Interviewer: The target is a crAss001_48 related protein from Acinetobacter, possibly a single domain: MEGYRLFAKPQPPKNHIERMQSEKHELDVKLTALKAFLAKLGTDEAPLLTDEQVNSLELQAKAMEDYSDILGYRIEYDSEYLNAIGG

The starting nanobody, numbered sequentially along its chain: QVQLQESGGGLVMTGGSLRLSCAVSGRTAAIFSVAWFRQAPGKEREFVSGMDFIDRSTYSADSVKDRFTISRDKTKNTVYLQMNSLKPEDTAVYYCAADVSPSLDVSVDPSAYNYWGQGTQVTVSS

Co-folded model of the target and the binder:
């Protein structure tokens, strides 16, 4: 019998902090790839893009940096907060 | 495609503080890291402090790590080096440099950096 599991629900999502850490990691992987692509625009290997497409990607990279920074701050703050109230 | 301009150097007494600025322009979204180097007369350039622009981690040379702090203001596209408890051996021309090559870490090797500023003189008197 999948017994105690008869009254148990699926495991809840990771806690709030672990969820944010996972989200930041995934974001940073994508940001790394985008920056690598943008770095090619300064070389002979530059892909064919319009100025507007390039500008949009640069704005996207800046937005992703800001989001990553905010996630980093929230992880830090919330970790200290939980330690303080648990202690 | 990236331009860097240092400022904030000058003469300061031992024990004093100074904040250097590195204004970054051009294709700044492609930057992976920025680092400060310094060069005293007759010596090779040496790594001082650097910042990874992906995860914001910072690294500083052992000789300065408790006294110098690197930071960034993204709205001004400026990287700072806050230098506290200055010593005569900190006297040097300070350069900022940007890396636009895919990299996992801030490098201490000057050859890893694609773009350089002109430098700013810091002089620490006894």
């Amino acid at each position: 019998m999948e017994g105690y599991r008869l009254f148990a629900k699926p495991q809840p999502p990771k806690n709030h902090i672990e969820r944010m850490q996972s989200e930041k990691h995934e974001l940073d992987v994508k940001l790394t790839a985008l920056k690598a692509f943008l770095a090619k625009l300064g070389t002979d290997e530059a892909p064919l893009l319009t100025d507007e497409q390039v500008n949009s990607l640069e704005l996207q990279a800046k937005a992703m940096e800001d989001y990553s920074d905010i996630l980093g701050y929230r992880i830090e703050y919330d970790s200290e907060y939980l330690n303080a109230i648990g202690g | 495609q990236v331009q860097l301009q240092e400022s904030g150097g000058g003469l300061v007494m031992t024990g004093g503080s100074l904040r250097l600025s590195c204004a970054v322009s051009g294709r700044t979204a492609a930057i992976f890291s920025v680092a400060w180097f310094r060069q005293a007369p007759g010596k090779e350039r040496e790594f001082v402090s650097g910042m990874d622009f992906i995860d914001r981690s910072t690294y500083s040379a052992d000789s300065v790590k408790d006294r110098f702090t690197i930071s960034r203001d993204k709205t001004k596209n400026t990287v700072y080096l806050q230098m506290n408890s200055l010593k005569p051996e900190d006297t040097a021309v300070y350069y900022c440099a940007a890396d636009v090559s895919p990299s996992l870490d801030v490098s201490v090797d000057p050859s890893a950096y694609n773009y350089w500023g002109q430098g700013t003189q810091v002089t620490v008197s006894s």

Designer: Every structure and verdict here is computed; no affinity has been measured.

Interviewer: The first mutant is F32M+D55P+P102E. The binder's Phe32 (CDR1) rests against target Thr32, Lys35 and Ala36, its Pro102 (CDR3) meets target Ala36, and its Asp55 (CDR2) has no steady partner.

Designer: It is a better predicted binder and becomes the template for further swaps. Met32 keeps target Lys35 and Ala36, Pro55 grazes target Asp28, Glu102 makes no lasting contact, and binder Leu104 now reaches target Thr32. Flexible methionine may fit this helical surface more easily than a ring, but no swap is tested alone.

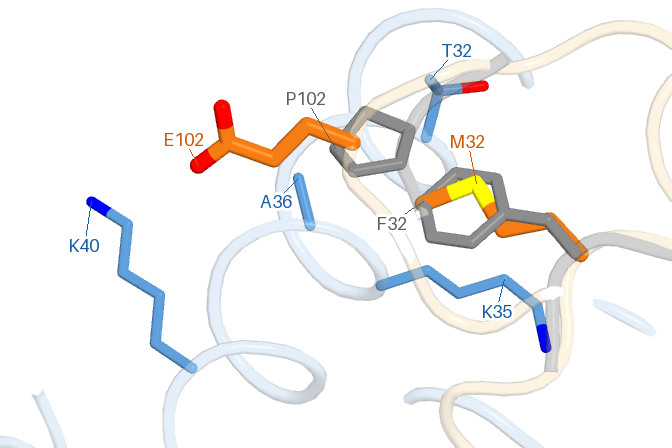
F32M and P102E near target Thr32, Lys35 and Ala36, with old side chains gray, new ones orange and target residues blue. In every panel, a dashed line is a polar contact in that particular model; only those that persist from model to model count as bonds in the text.

Interviewer: What about A30T+F53N+R56I? Ala30 in CDR1 sits against target Leu38 and Ala39, while CDR2's Phe53 and Arg56 skim target Glu65 and Asp69, respectively.

Designer: That underperforms badly in silico, with no reliable placement on the target. Branched threonine may crowd alanine's spot, and isoleucine removes a positive charge beside an acidic patch.

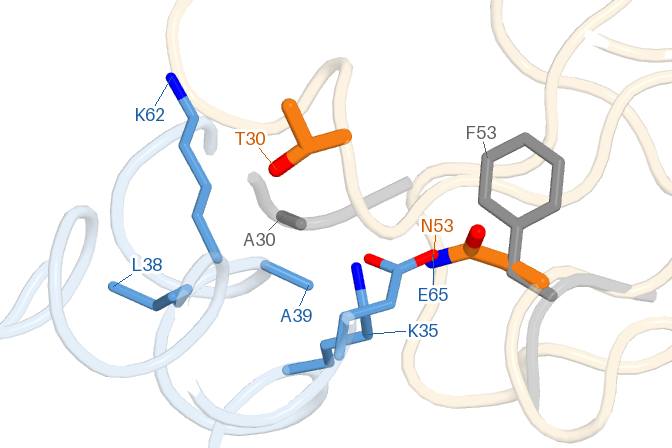
A30T and F53N laid onto the template's pose, near target Leu38, Ala39 and Glu65.

Interviewer: And A29D+I31V, in CDR1? Both original residues make backbone hydrogen bonds to target Lys35, and Ala29 also touches target Glu58.

Designer: A far poorer predicted binder, whose position is uncertain. Aspartate would bring negative charge close to target Glu58, a plausible cost, though valine may contribute.

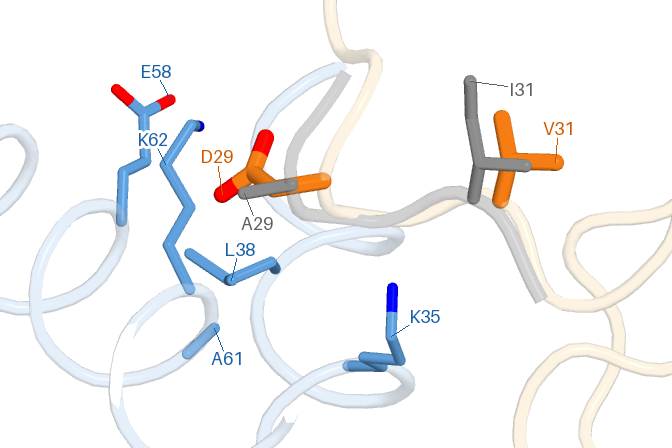
A29D and I31V near target Lys35, Glu58 and Lys62.

Interviewer: A29E+R56Y changes that same alanine, along with the arginine that skims target Asp69.

Designer: It falls far below the template in silico, and no dependable complex emerges. Both swaps make the binder less positive opposite acidic target residues, which may explain the drop.

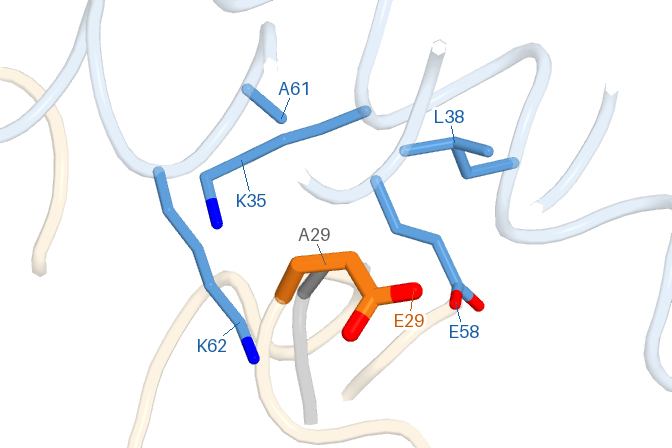
A29E laid onto the template's pose, near target Lys35, Glu58 and Lys62.

Interviewer: How does I54V+S101G fare? Ile54 in CDR2 lies against target Asp28, Leu31 and Lys35; Ser101 in CDR3 has no regular contact.

Designer: It outperforms in silico and takes over as the template. Val54 keeps all three partners with a smaller side chain. Gly101 brushes target Ala39, and binder Val100 now settles against that alanine, while binder Leu104 loosens from target Thr32. Glycine may let CDR3 shift closer, though either swap could be responsible.

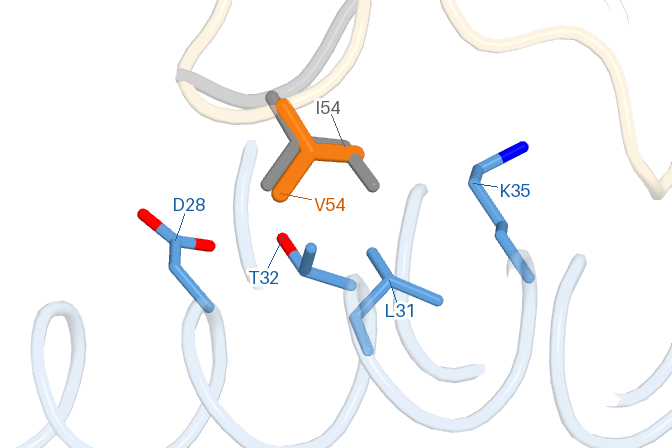
I54V beside target Asp28, Leu31 and Lys35.

Interviewer: Take R27S+A29D. CDR1's Arg27 forms a salt bridge with target Glu58. Ala29 now touches target Glu58 and Lys62, besides its backbone bond to Lys35.

Designer: The result is a much poorer predicted binder. Asp29 keeps the backbone bond and gains a salt bridge with target Lys62, but neither new residue engages target Glu58. The new charge pair apparently cannot make up for that loss.

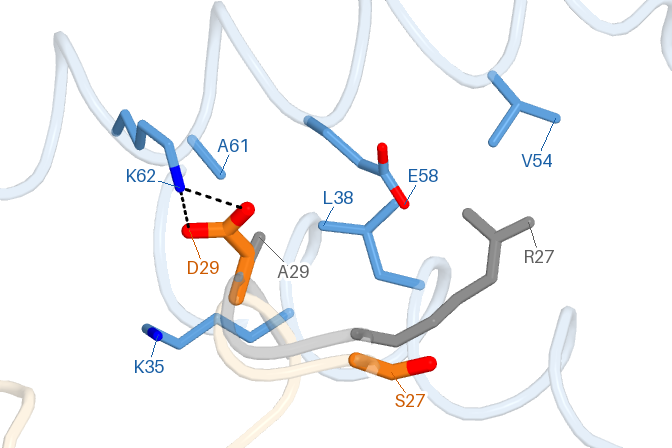
A29D and R27S near target Lys35, Glu58 and Lys62.

Interviewer: What of T28Q+V54A? CDR1's Thr28 only grazes target Lys62, while Val54 covers target Asp28, Leu31 and Lys35.

Designer: In silico it underperforms heavily, with no trustworthy pose. Alanine may be too short to cover the target's leucine, although glutamine's part is unresolved.

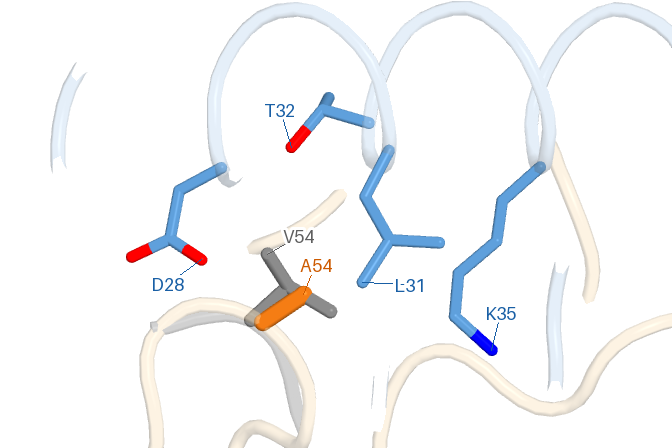
V54A laid onto the template's pose, near target Asp28, Leu31 and Lys35.

Interviewer: Then R27K+F53L+R56T? Arg27 pairs with target Glu58; Phe53 and Arg56 lightly touch target Glu65 and Asp69.

Designer: This is a far poorer predicted binder, and its docking is uncertain. Lysine keeps the charge but lacks arginine's broad hydrogen-bonding tip, and threonine drops a charge altogether. Losing the phenylalanine ring could also unsettle CDR2.

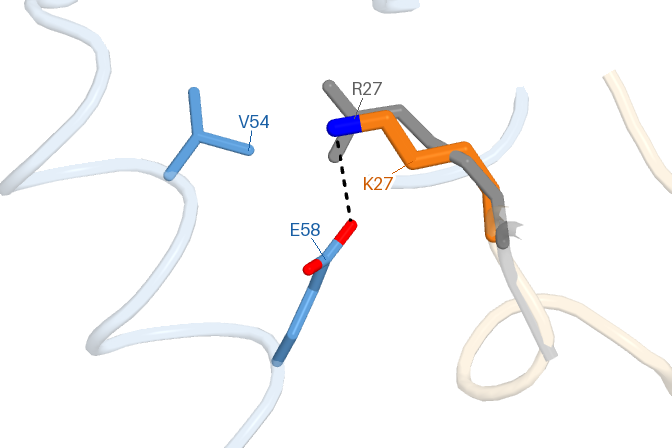
R27K near target Val54 and Glu58.

Interviewer: D99L+L104S+S107K is all in CDR3. Leu104 just brushes target Thr32, and Asp99 and Ser107 have no steady partners.

Designer: It outperforms in silico, so it is the new template. None of the new residues holds a contact. Elsewhere, binder Arg27 leans on target Leu41 and binder Arg56 forms a salt bridge with target Asp69, while binder Met32 leaves target Ala36. The effect looks indirect, perhaps through loop shape or a more positive charge toward an acidic target.

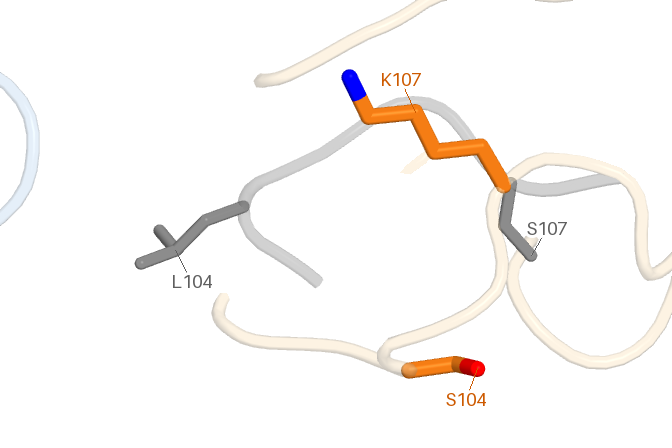
L104S and S107K, with the old binder laid onto the new pose and no target residue close enough to draw.

Interviewer: And T28I+S33N+S103V? Thr28 skims target Lys62, whereas Ser33 in CDR1 and Ser103 in CDR3 touch nothing consistently.

Designer: It roughly ties in silico, and the template stays. Ile28 grazes target Lys35, and the other two remain unengaged. These positions seem peripheral.

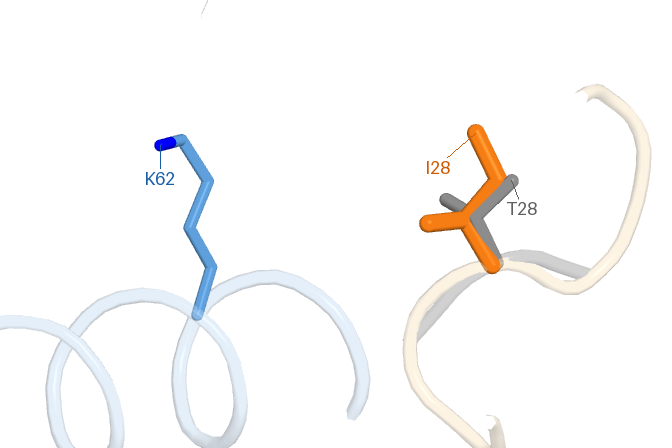
T28I near target Lys62.

Interviewer: Consider M32L+V54I+V106G. Met32 now lies against target Thr32 and Lys35, Val54 has its usual partners, and CDR3's Val106 has none.

Designer: That is a poorer predicted binder. Leu32 keeps target Lys35 but loses Thr32, Ile54 touches what valine did, and Gly106 stays unengaged. Leucine may lack methionine's reach, though the extra bulk at 54 or a looser CDR3 could also matter.

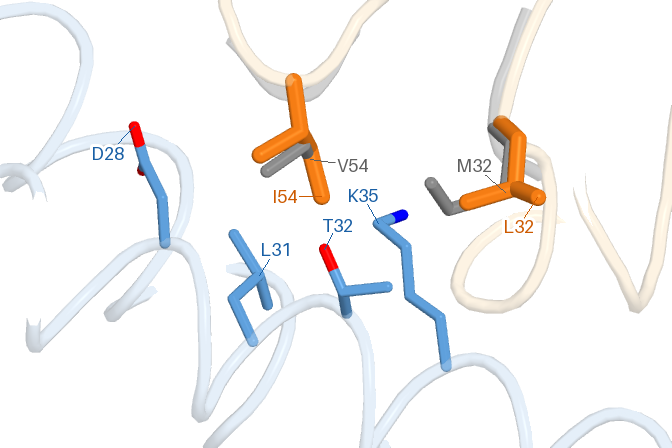
V54I and M32L near target Asp28, Leu31, Thr32 and Lys35.

Interviewer: What happens with R27Y+T28R+V54I? Arg27 engages target Leu41 and Glu58, Thr28 grazes target Lys62, and Val54 meets target Asp28, Leu31 and Lys35.

Designer: It underperforms by a wide margin in silico. Tyr27 rests on target Leu41 and Gly42 but cannot form the salt bridge, and Arg28 only brushes target Glu58. Ile54 keeps valine's partners. In the binder's framework, Lys76 replaces Lys74 in pairing with target Asp66 and Asp69, suggesting a shifted pose. A neighbouring arginine seems no substitute for Arg27.

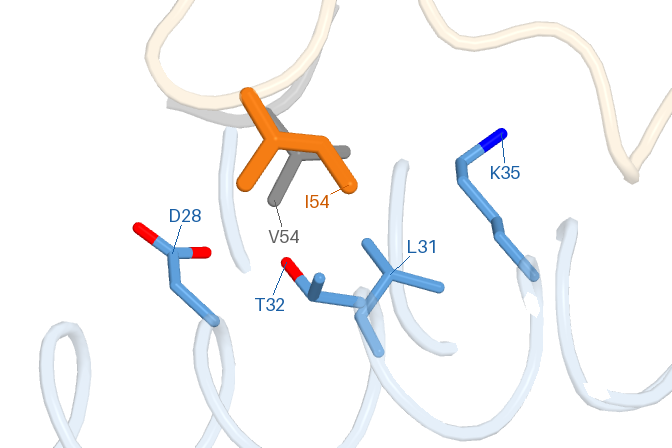
V54I beside target Asp28, Leu31, Thr32 and Lys35.

Interviewer: How about M32T+R56K+G101Y? Met32 spans target Thr32 and Lys35, Arg56 pairs with target Asp69, and Gly101 skims target Ala39.

Designer: Here we get a much poorer predicted binder. The threonine keeps only target Lys35, Lys56 loses the salt bridge, and Tyr101 makes no more contact than glycine. Charge alone may not suffice at 56; arginine's reach could count too.

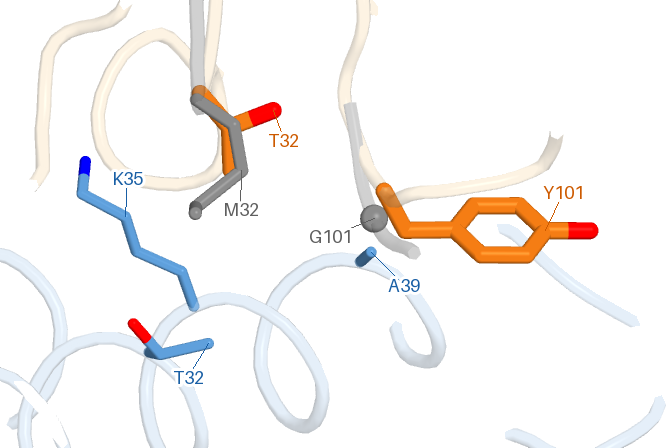
M32T and G101Y near target Thr32, Lys35 and Ala39.

Interviewer: And I31L+M32I? Ile31's backbone bonds to target Lys35, and Met32 touches that lysine and target Thr32.

Designer: The pair underperforms in silico. The backbone bond survives, as expected of a contact that needs no particular side chain. Ile32 misses target Thr32, again suggesting that a shorter, branched residue fits less well.

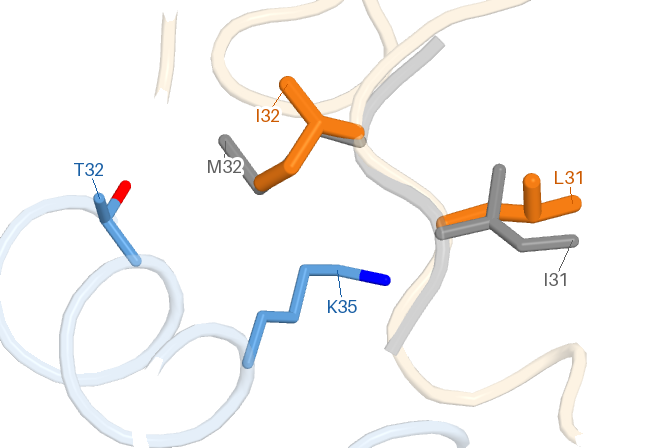
M32I and I31L near target Thr32 and Lys35.

Interviewer: What about A30V+I31Q+V54N? Ala30 nestles against target Leu38 and Ala39, Ile31 bonds to target Lys35, and Val54 covers target Leu31 and its neighbours.

Designer: It is a far poorer predicted binder, without a credible pose. Valine may crowd position 30, while the two amides put polar groups where hydrophobic ones probably support the loops and interface.

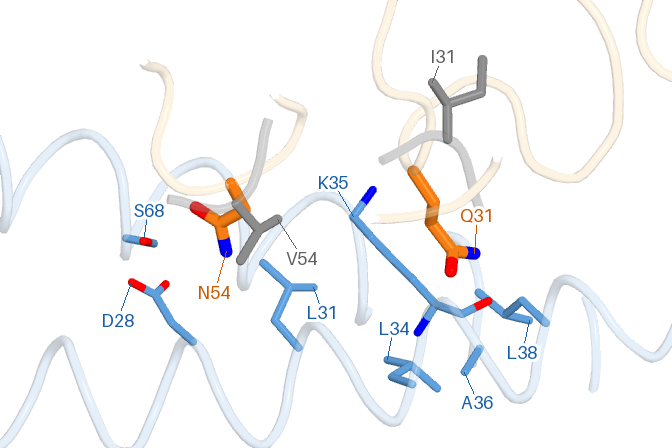
V54N and I31Q laid onto the template's pose, near target Asp28, Leu31 and Lys35.

Interviewer: Take A29L+A30W+M32Y. Ala29 touches target Lys35, Glu58 and Lys62; Ala30, target Leu38 and Ala39; and Met32, target Thr32 and Lys35.

Designer: It underperforms severely in silico. Trp30 adds target Leu41, Gly42 and a hydrogen bond to Glu58. However, Leu29 loses target Glu58, Tyr32 merely grazes target Thr32, and binder Arg27 leaves target Leu41. The added bulk probably disturbs CDR1's close fit.

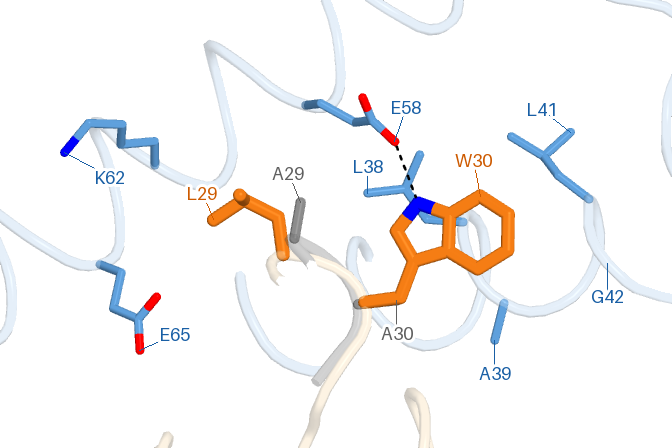
A30W and A29L near target Leu38, Ala39, Leu41 and Glu58.

Interviewer: Which design is best overall?

Designer: The template carrying F32M+I54V+D55P+D99L+S101G+P102E+L104S+S107K. It is a far better predicted binder than the start, with a confidently modelled interface: QVQLQESGGGLVMTGGSLRLSCAVSGRTAAIMSVAWFRQAPGKEREFVSGMDFVPRSTYSADSVKDRFTISRDKTKNTVYLQMNSLKPEDTAVYYCAALVGESSDVKVDPSAYNYWGQGTQVTVSS

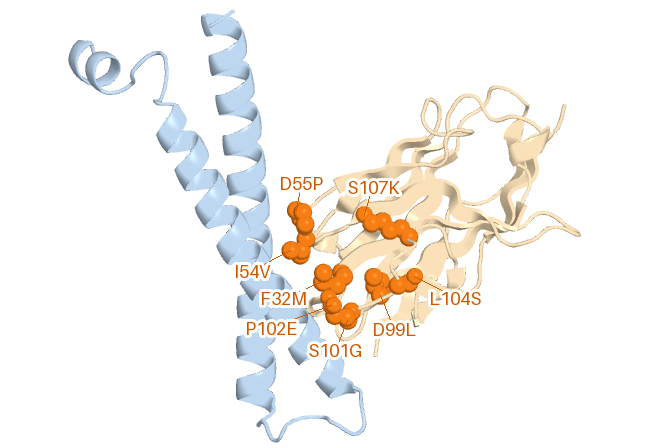
The whole final complex, target pale blue and binder pale orange, with side chains that differ from the start as orange spheres.

Interviewer: What does this target want from a binder?

Designer: The predictions favor a compact CDR1: alanines at 29 and 30, backbone bonds from 29 and 31 to target Lys35, and flexible methionine at 32. They favor modest hydrophobic side chains, with binder Val54 over target Leu31 and binder Val100 against target Ala39.

Positive charges meet the target's acids: binder Arg27 with Glu58, Arg56 with Asp69, and the framework's Arg72 with Glu65 and Lys74 with Asp66 and Asp69.

They disfavor replacing Arg27 or Arg56, even with lysine, adding acid or bulk at 29, enlarging 30, or putting a tiny or polar residue at 54. Because the swaps always come in groups, each single-position preference remains an inference.